# Designing an antibody against ArsD

The target is ArsD, the arsenical resistance operon trans-acting repressor from Syntrophothermus.

Target sequence: MADEKVLVEVFDGKAVAIGCGCSAPCGSDEGCGADISWKEATEKLACDLSRTYGEKVEVKYVDTREKGIKAYPMIQRLAEVGYPFPIISIGGKPRLAGAIDVEQIQSMLDEVLSA

Starting antibody Fv, with each chain numbered sequentially: VH: DVQLQESGPSLVKPSQTLSLTCSVTGDSLDGNFWSWIRKFPGNRLEYMGYVYSSGRARYNPSLKSRISITRDTSKNQYYLDLNSVTTEDTATYYCANSFYGYWGQGTLVTVSA VL: DIVLTQSPATLSVTPGNSVSLSCRASQSIYQVLHWYQQKSHESPRLLIKYARTRVSGIPSRFRGRGRGTRFRLSINSVETEDFGMYFCQQLLSHPYTFGGGTKLEIK

All structures and binding outcomes here are computed predictions, not laboratory measurements.

## 1. What do heavy F33Y and light Y50R do?

With both mutations, predicted affinity falls sharply, and the variant has no reliable pose. In the reference, the best design so far, heavy F33 in CDR-H1 rests against target Q104, S107 and M108, while light Y50 in CDR-L2 lies on target Y83 and P84. Adding a hydroxyl to one ring or trading the other for a charge could each disturb this packing.

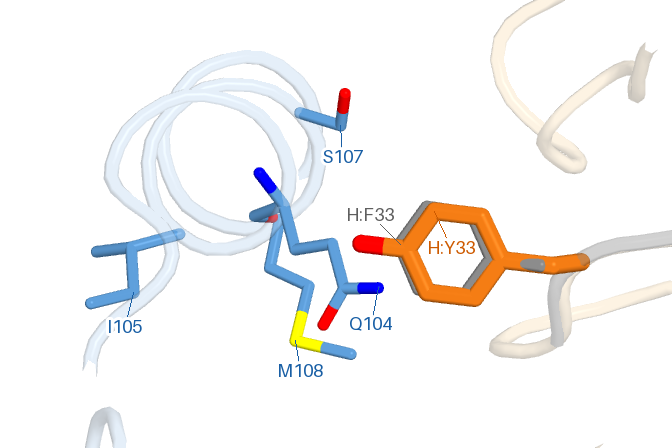
Heavy F33Y overlaid on the reference pose near target Q104, S107 and M108, with the old side chain gray, the new one orange and the target blue. The close-ups each come from a single predicted structure, whose polar contacts are dashed; the text goes by what most predictions agree on, which may be fewer bonds.

## 2. How do heavy G31N and R56G fare?

This pair is predicted to bind far worse, with no dependable placement on the target. Heavy G31 in CDR-H1 normally hydrogen-bonds to target R95 through its backbone. Heavy R56 in CDR-H2 forms salt bridges with target E103 and D110, which glycine cannot replace. Losing them is a plausible cause, though asparagine might also strain the loop.

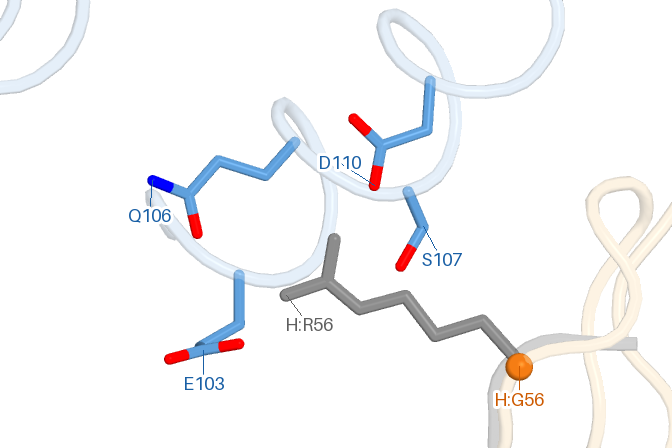
Heavy R56G overlaid on the reference pose near target E103, Q106, S107 and D110.

## 3. What happens with light Y50G?

Light Y50G alone gives much lower predicted affinity, and the pose becomes uncertain. Glycine leaves no side chain to cover target Y83 and P84. Aromatic rings pack well against both tyrosine and proline, so this contact probably helps anchor the light chain.

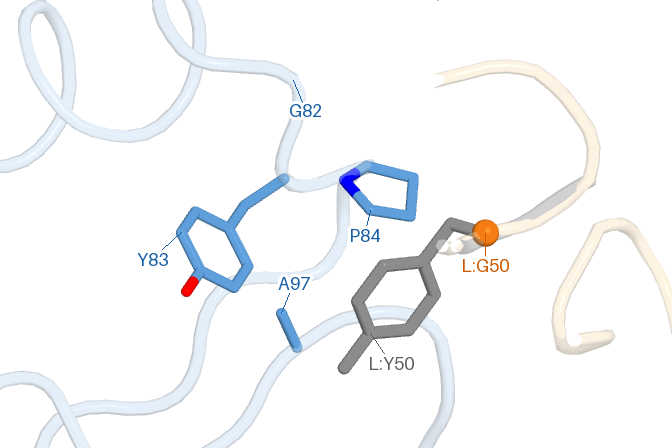
Light Y50G overlaid on the reference pose beside target Y83, P84 and A97.

## 4. What comes of heavy Y100L with light T53I?

Predicted affinity rises, and this variant becomes the reference. In CDR-L2, light I53 gives up threonine's hydrogen bond to the target G82 backbone but packs across V81, G82 and Y83. In CDR-H3, heavy Y100 only grazes target Y83, and leucine makes no lasting contact. The broader nonpolar packing may explain the gain, although the mutations are not tested separately. It comes despite heavy D30 approaching the like-charged target E111.

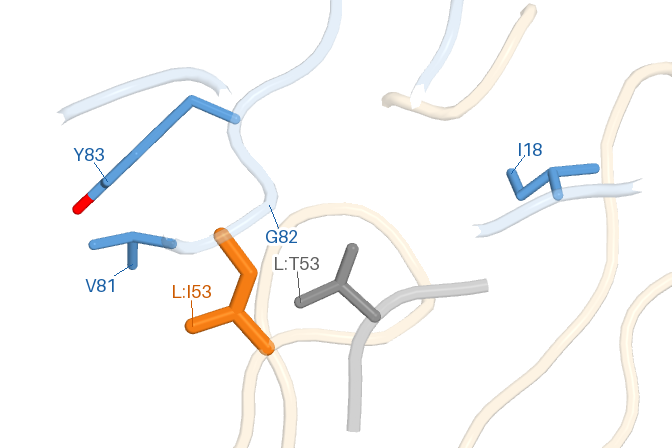
Light T53I beside target V81, G82 and Y83.

## 5. How does heavy Y52F combine with heavy F99T?

The combination is expected to be a weaker binder. In CDR-H2, heavy F52 still packs against target S107, M108 and E111, but without a hydroxyl it loses the hydrogen bonds to R95 and E111. In CDR-H3, threonine drops heavy F99's faint contact with target Q104. Either loss could contribute.

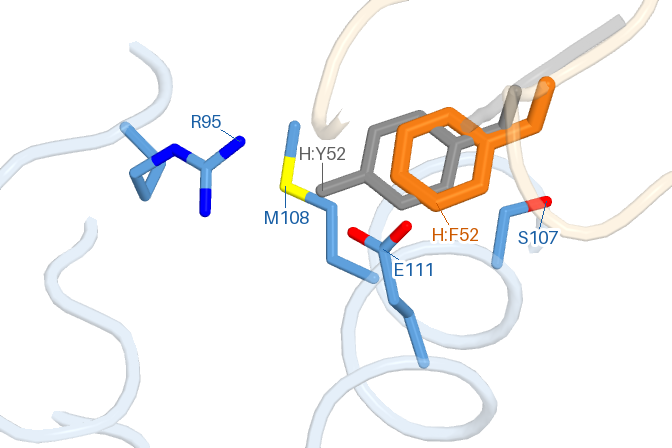
Heavy Y52F among target R95, S107, M108 and E111.

## 6. What does light I53E change?

With light I53E, predicted affinity falls steeply and no convincing pose emerges. Isoleucine covers target V81, G82 and Y83, a patch with no positive charge to reward glutamate. The cost of burying a carboxylate there is a likely explanation.

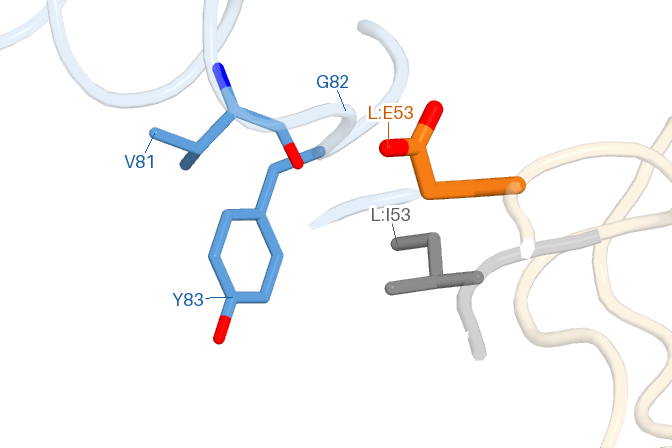
Light I53E next to target V81, G82 and Y83.

## 7. What is the effect of heavy R58Y?

Heavy R58Y, in CDR-H2, is predicted to bind much worse. Tyrosine keeps arginine's packing against target E103 but loses its salt bridge to D101. New contacts, from heavy Y50 to target S107 and heavy F99 to target Q104, do not compensate. The contacts leave open whether the missing charge or the large ring is responsible.

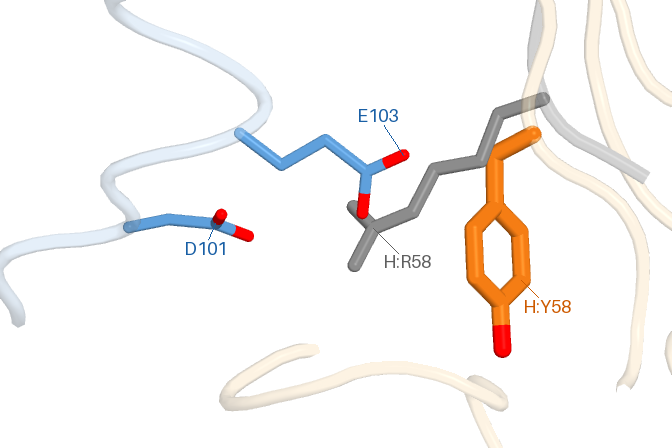
Heavy R58Y near target D101 and E103.

## 8. Where do heavy S53A and light Y30F lead?

Together they leave predicted affinity about the same, so the reference stays. Alanine removes the hydrogen bond from heavy S53 in CDR-H2 to target E111. In CDR-L1, light F30 packs against target I36 and W38 just as tyrosine does. Neither hydroxyl seems essential, unless the effects cancel.

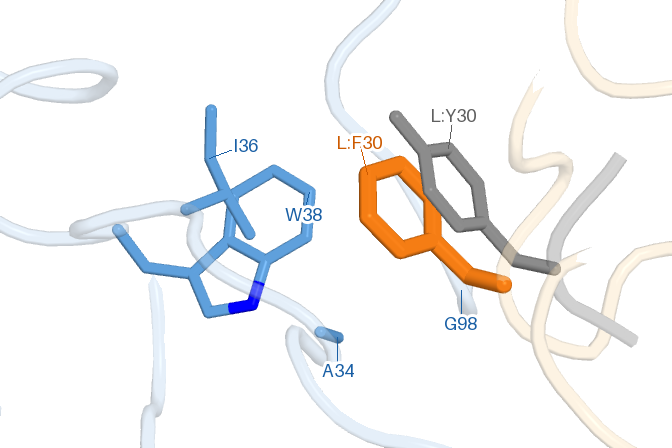
Light Y30F beside target I36 and W38.

## 9. What about heavy R58Y with light Y50H?

Predicted affinity is far lower for this pair, which has no trustworthy pose. Histidine is smaller and more polar than light Y50, which now spans target Y83, P84 and A97. However, heavy R58Y causes a large drop alone, so histidine's share is unknown.

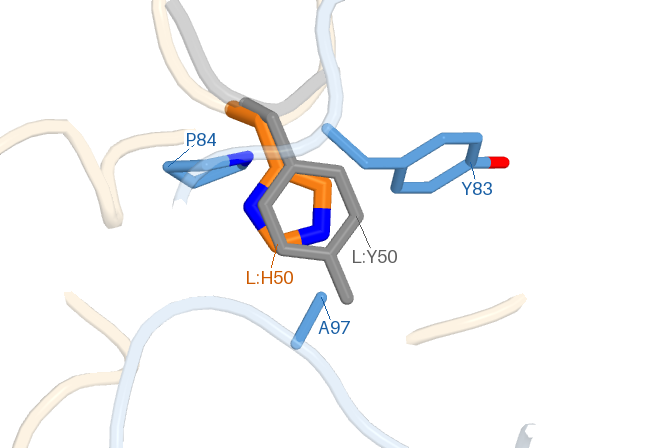
Light Y50H near target Y83, P84 and A97.

## 10. How do heavy F99W and light L92F play out?

This variant is predicted to bind better, and both mutations join the reference. In CDR-L3, light L92 only brushes target A99 and D101, whereas phenylalanine packs against A99. Heavy W99, like the residue it replaces, hardly reaches target Q104. Better filling around A99 is the visible difference, but tryptophan could also help by shaping CDR-H3.

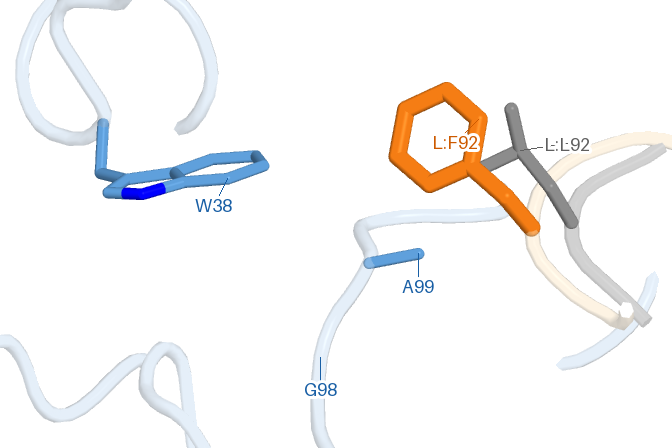
Light L92F near target W38, G98 and A99.

## 11. What follows from heavy F33G and light F92N?

Predicted affinity falls when both rings go. Heavy G33 no longer contacts target Q104, S107 and M108, and light N92 only skims target A99 and D101. Heavy Y52 trades its hydrogen bonds to target R95 and E111 for one to Q104, while heavy G31 and Y50 gain bonds to target E111 and S107. These apparently cannot make up for what is lost.

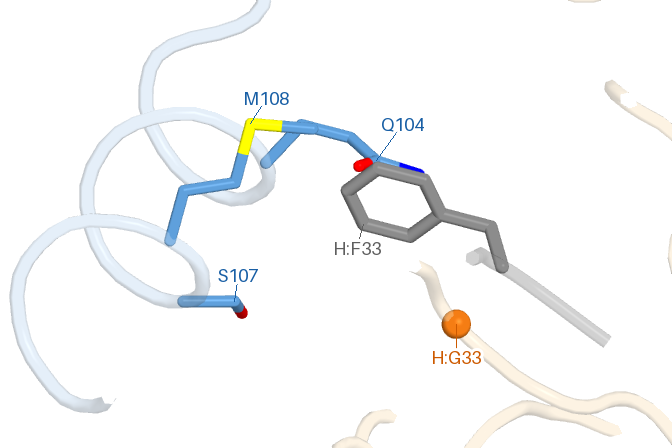
Heavy F33G beside target Q104, S107 and M108.

## 12. What does light Y30N do?

Light Y30N gives higher predicted affinity and becomes the reference. Tyrosine's packing on target I36 and W38 gives way to hydrogen bonds from asparagine to the backbone of target F85 and G98. An amide can both donate and accept hydrogen bonds, which suits exposed loop backbone. Light F92 also gains contact with target W38, perhaps replacing some of the old packing.

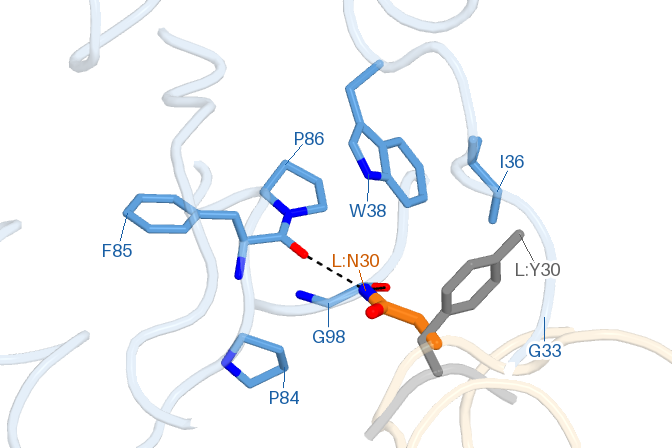
Light Y30N among target I36, W38, F85 and G98.

## 13. How do heavy R58H and light S28M compare with the reference?

Predicted affinity hardly moves, and neither mutation is kept. Heavy H58 packs on target E103 like arginine, which in this reference no longer has its D101 salt bridge. Arginine's charge therefore seems dispensable here, and tyrosine's earlier penalty may partly reflect its larger ring. In CDR-L1, light M28 turns a glancing contact with target I36 into packing, without evident benefit.

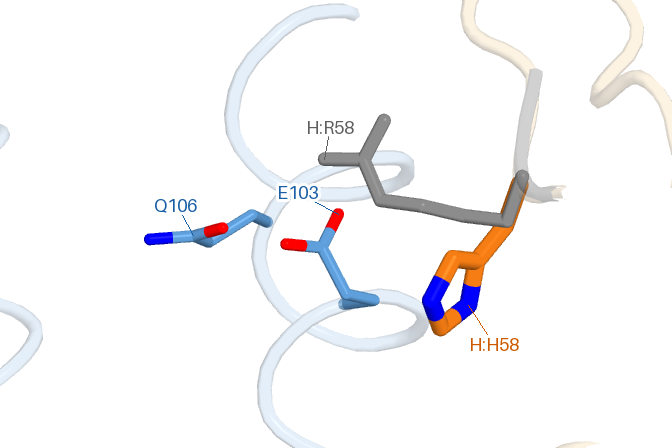
Heavy R58H near target E103 and Q106.

## 14. What happens with heavy S54M?

Heavy S54M, in CDR-H2, is predicted to bind about as well as the reference and is not kept. Serine scarcely meets target S107 and E111, while methionine reaches D110 and S114. Heavy S53 and W99 gain packing, but heavy F33 loses target S107, and heavy G31 switches its hydrogen bond from target R95 to E111. The gains and losses may simply balance.

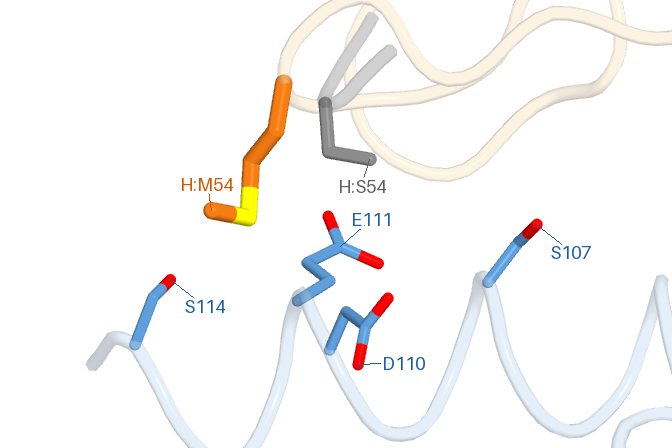
Heavy S54M near target S107, D110, E111 and S114.

## 15. What do light N30T and I53F bring?

The pair is expected to be a much weaker binder. Light T30 keeps the hydrogen bond to the target G98 backbone but loses F85. Light F53 packs on target V81 and G82 but not Y83. Light K49 also loses its hydrogen bond to target Y83, and light Y50 its contact with target A97. Threonine may be too short, phenylalanine too bulky, or both.

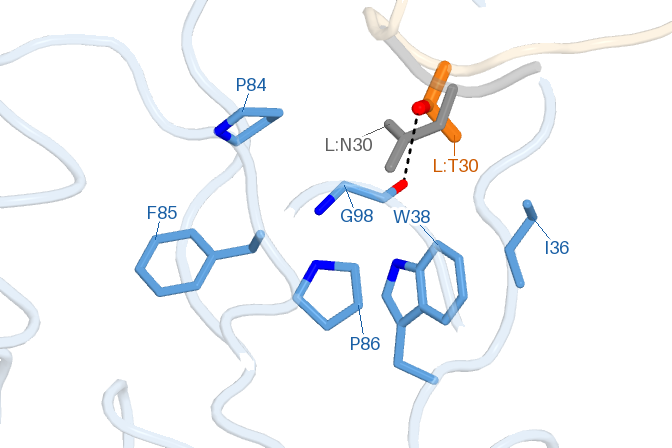
Light N30T among target I36, W38, F85 and G98.

## What does this target want from a binder?

The best design is variant 12, carrying heavy F99W and Y100L with light Y30N, T53I and L92F. Its predicted affinity is far higher than at the start, and its modelled interface is confident.

Final sequence: VH: DVQLQESGPSLVKPSQTLSLTCSVTGDSLDGNFWSWIRKFPGNRLEYMGYVYSSGRARYNPSLKSRISITRDTSKNQYYLDLNSVTTEDTATYYCANSWLGYWGQGTLVTVSA VL: DIVLTQSPATLSVTPGNSVSLSCRASQSINQVLHWYQQKSHESPRLLIKYARIRVSGIPSRFRGRGRGTRFRLSINSVETEDFGMYFCQQLFSHPYTFGGGTKLEIK

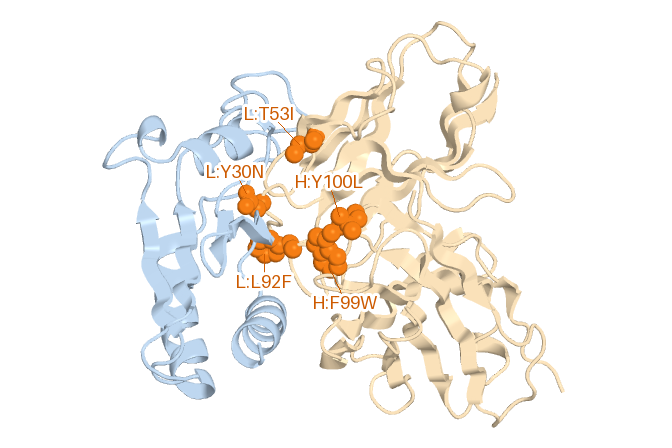
The final complex, with the target pale blue, the antibody pale orange and side chains that differ from the start as orange spheres.

On the light chain, the predictions favor tyrosine at 50 over target Y83 and P84, and a branched nonpolar residue at 53 against V81 through Y83. Asparagine at 30 suits the target backbone at F85 and G98, while phenylalanine at 92 covers I36, W38 and A99. Light Y96 hydrogen-bonds to target D101 and Q104, though no variant tests it.

Along the target helix, they favor keeping heavy F33 against M108, the heavy Y52 hydroxyl near E111, and positively charged heavy R56 beside D110. That evidence is less direct, since each is changed only alongside another mutation.

The clearest things to avoid are glycine at light 50, glutamate at light 53 and tyrosine at heavy 58. Extra packing from methionine at heavy 54 or light 28 brings no clear predicted gain.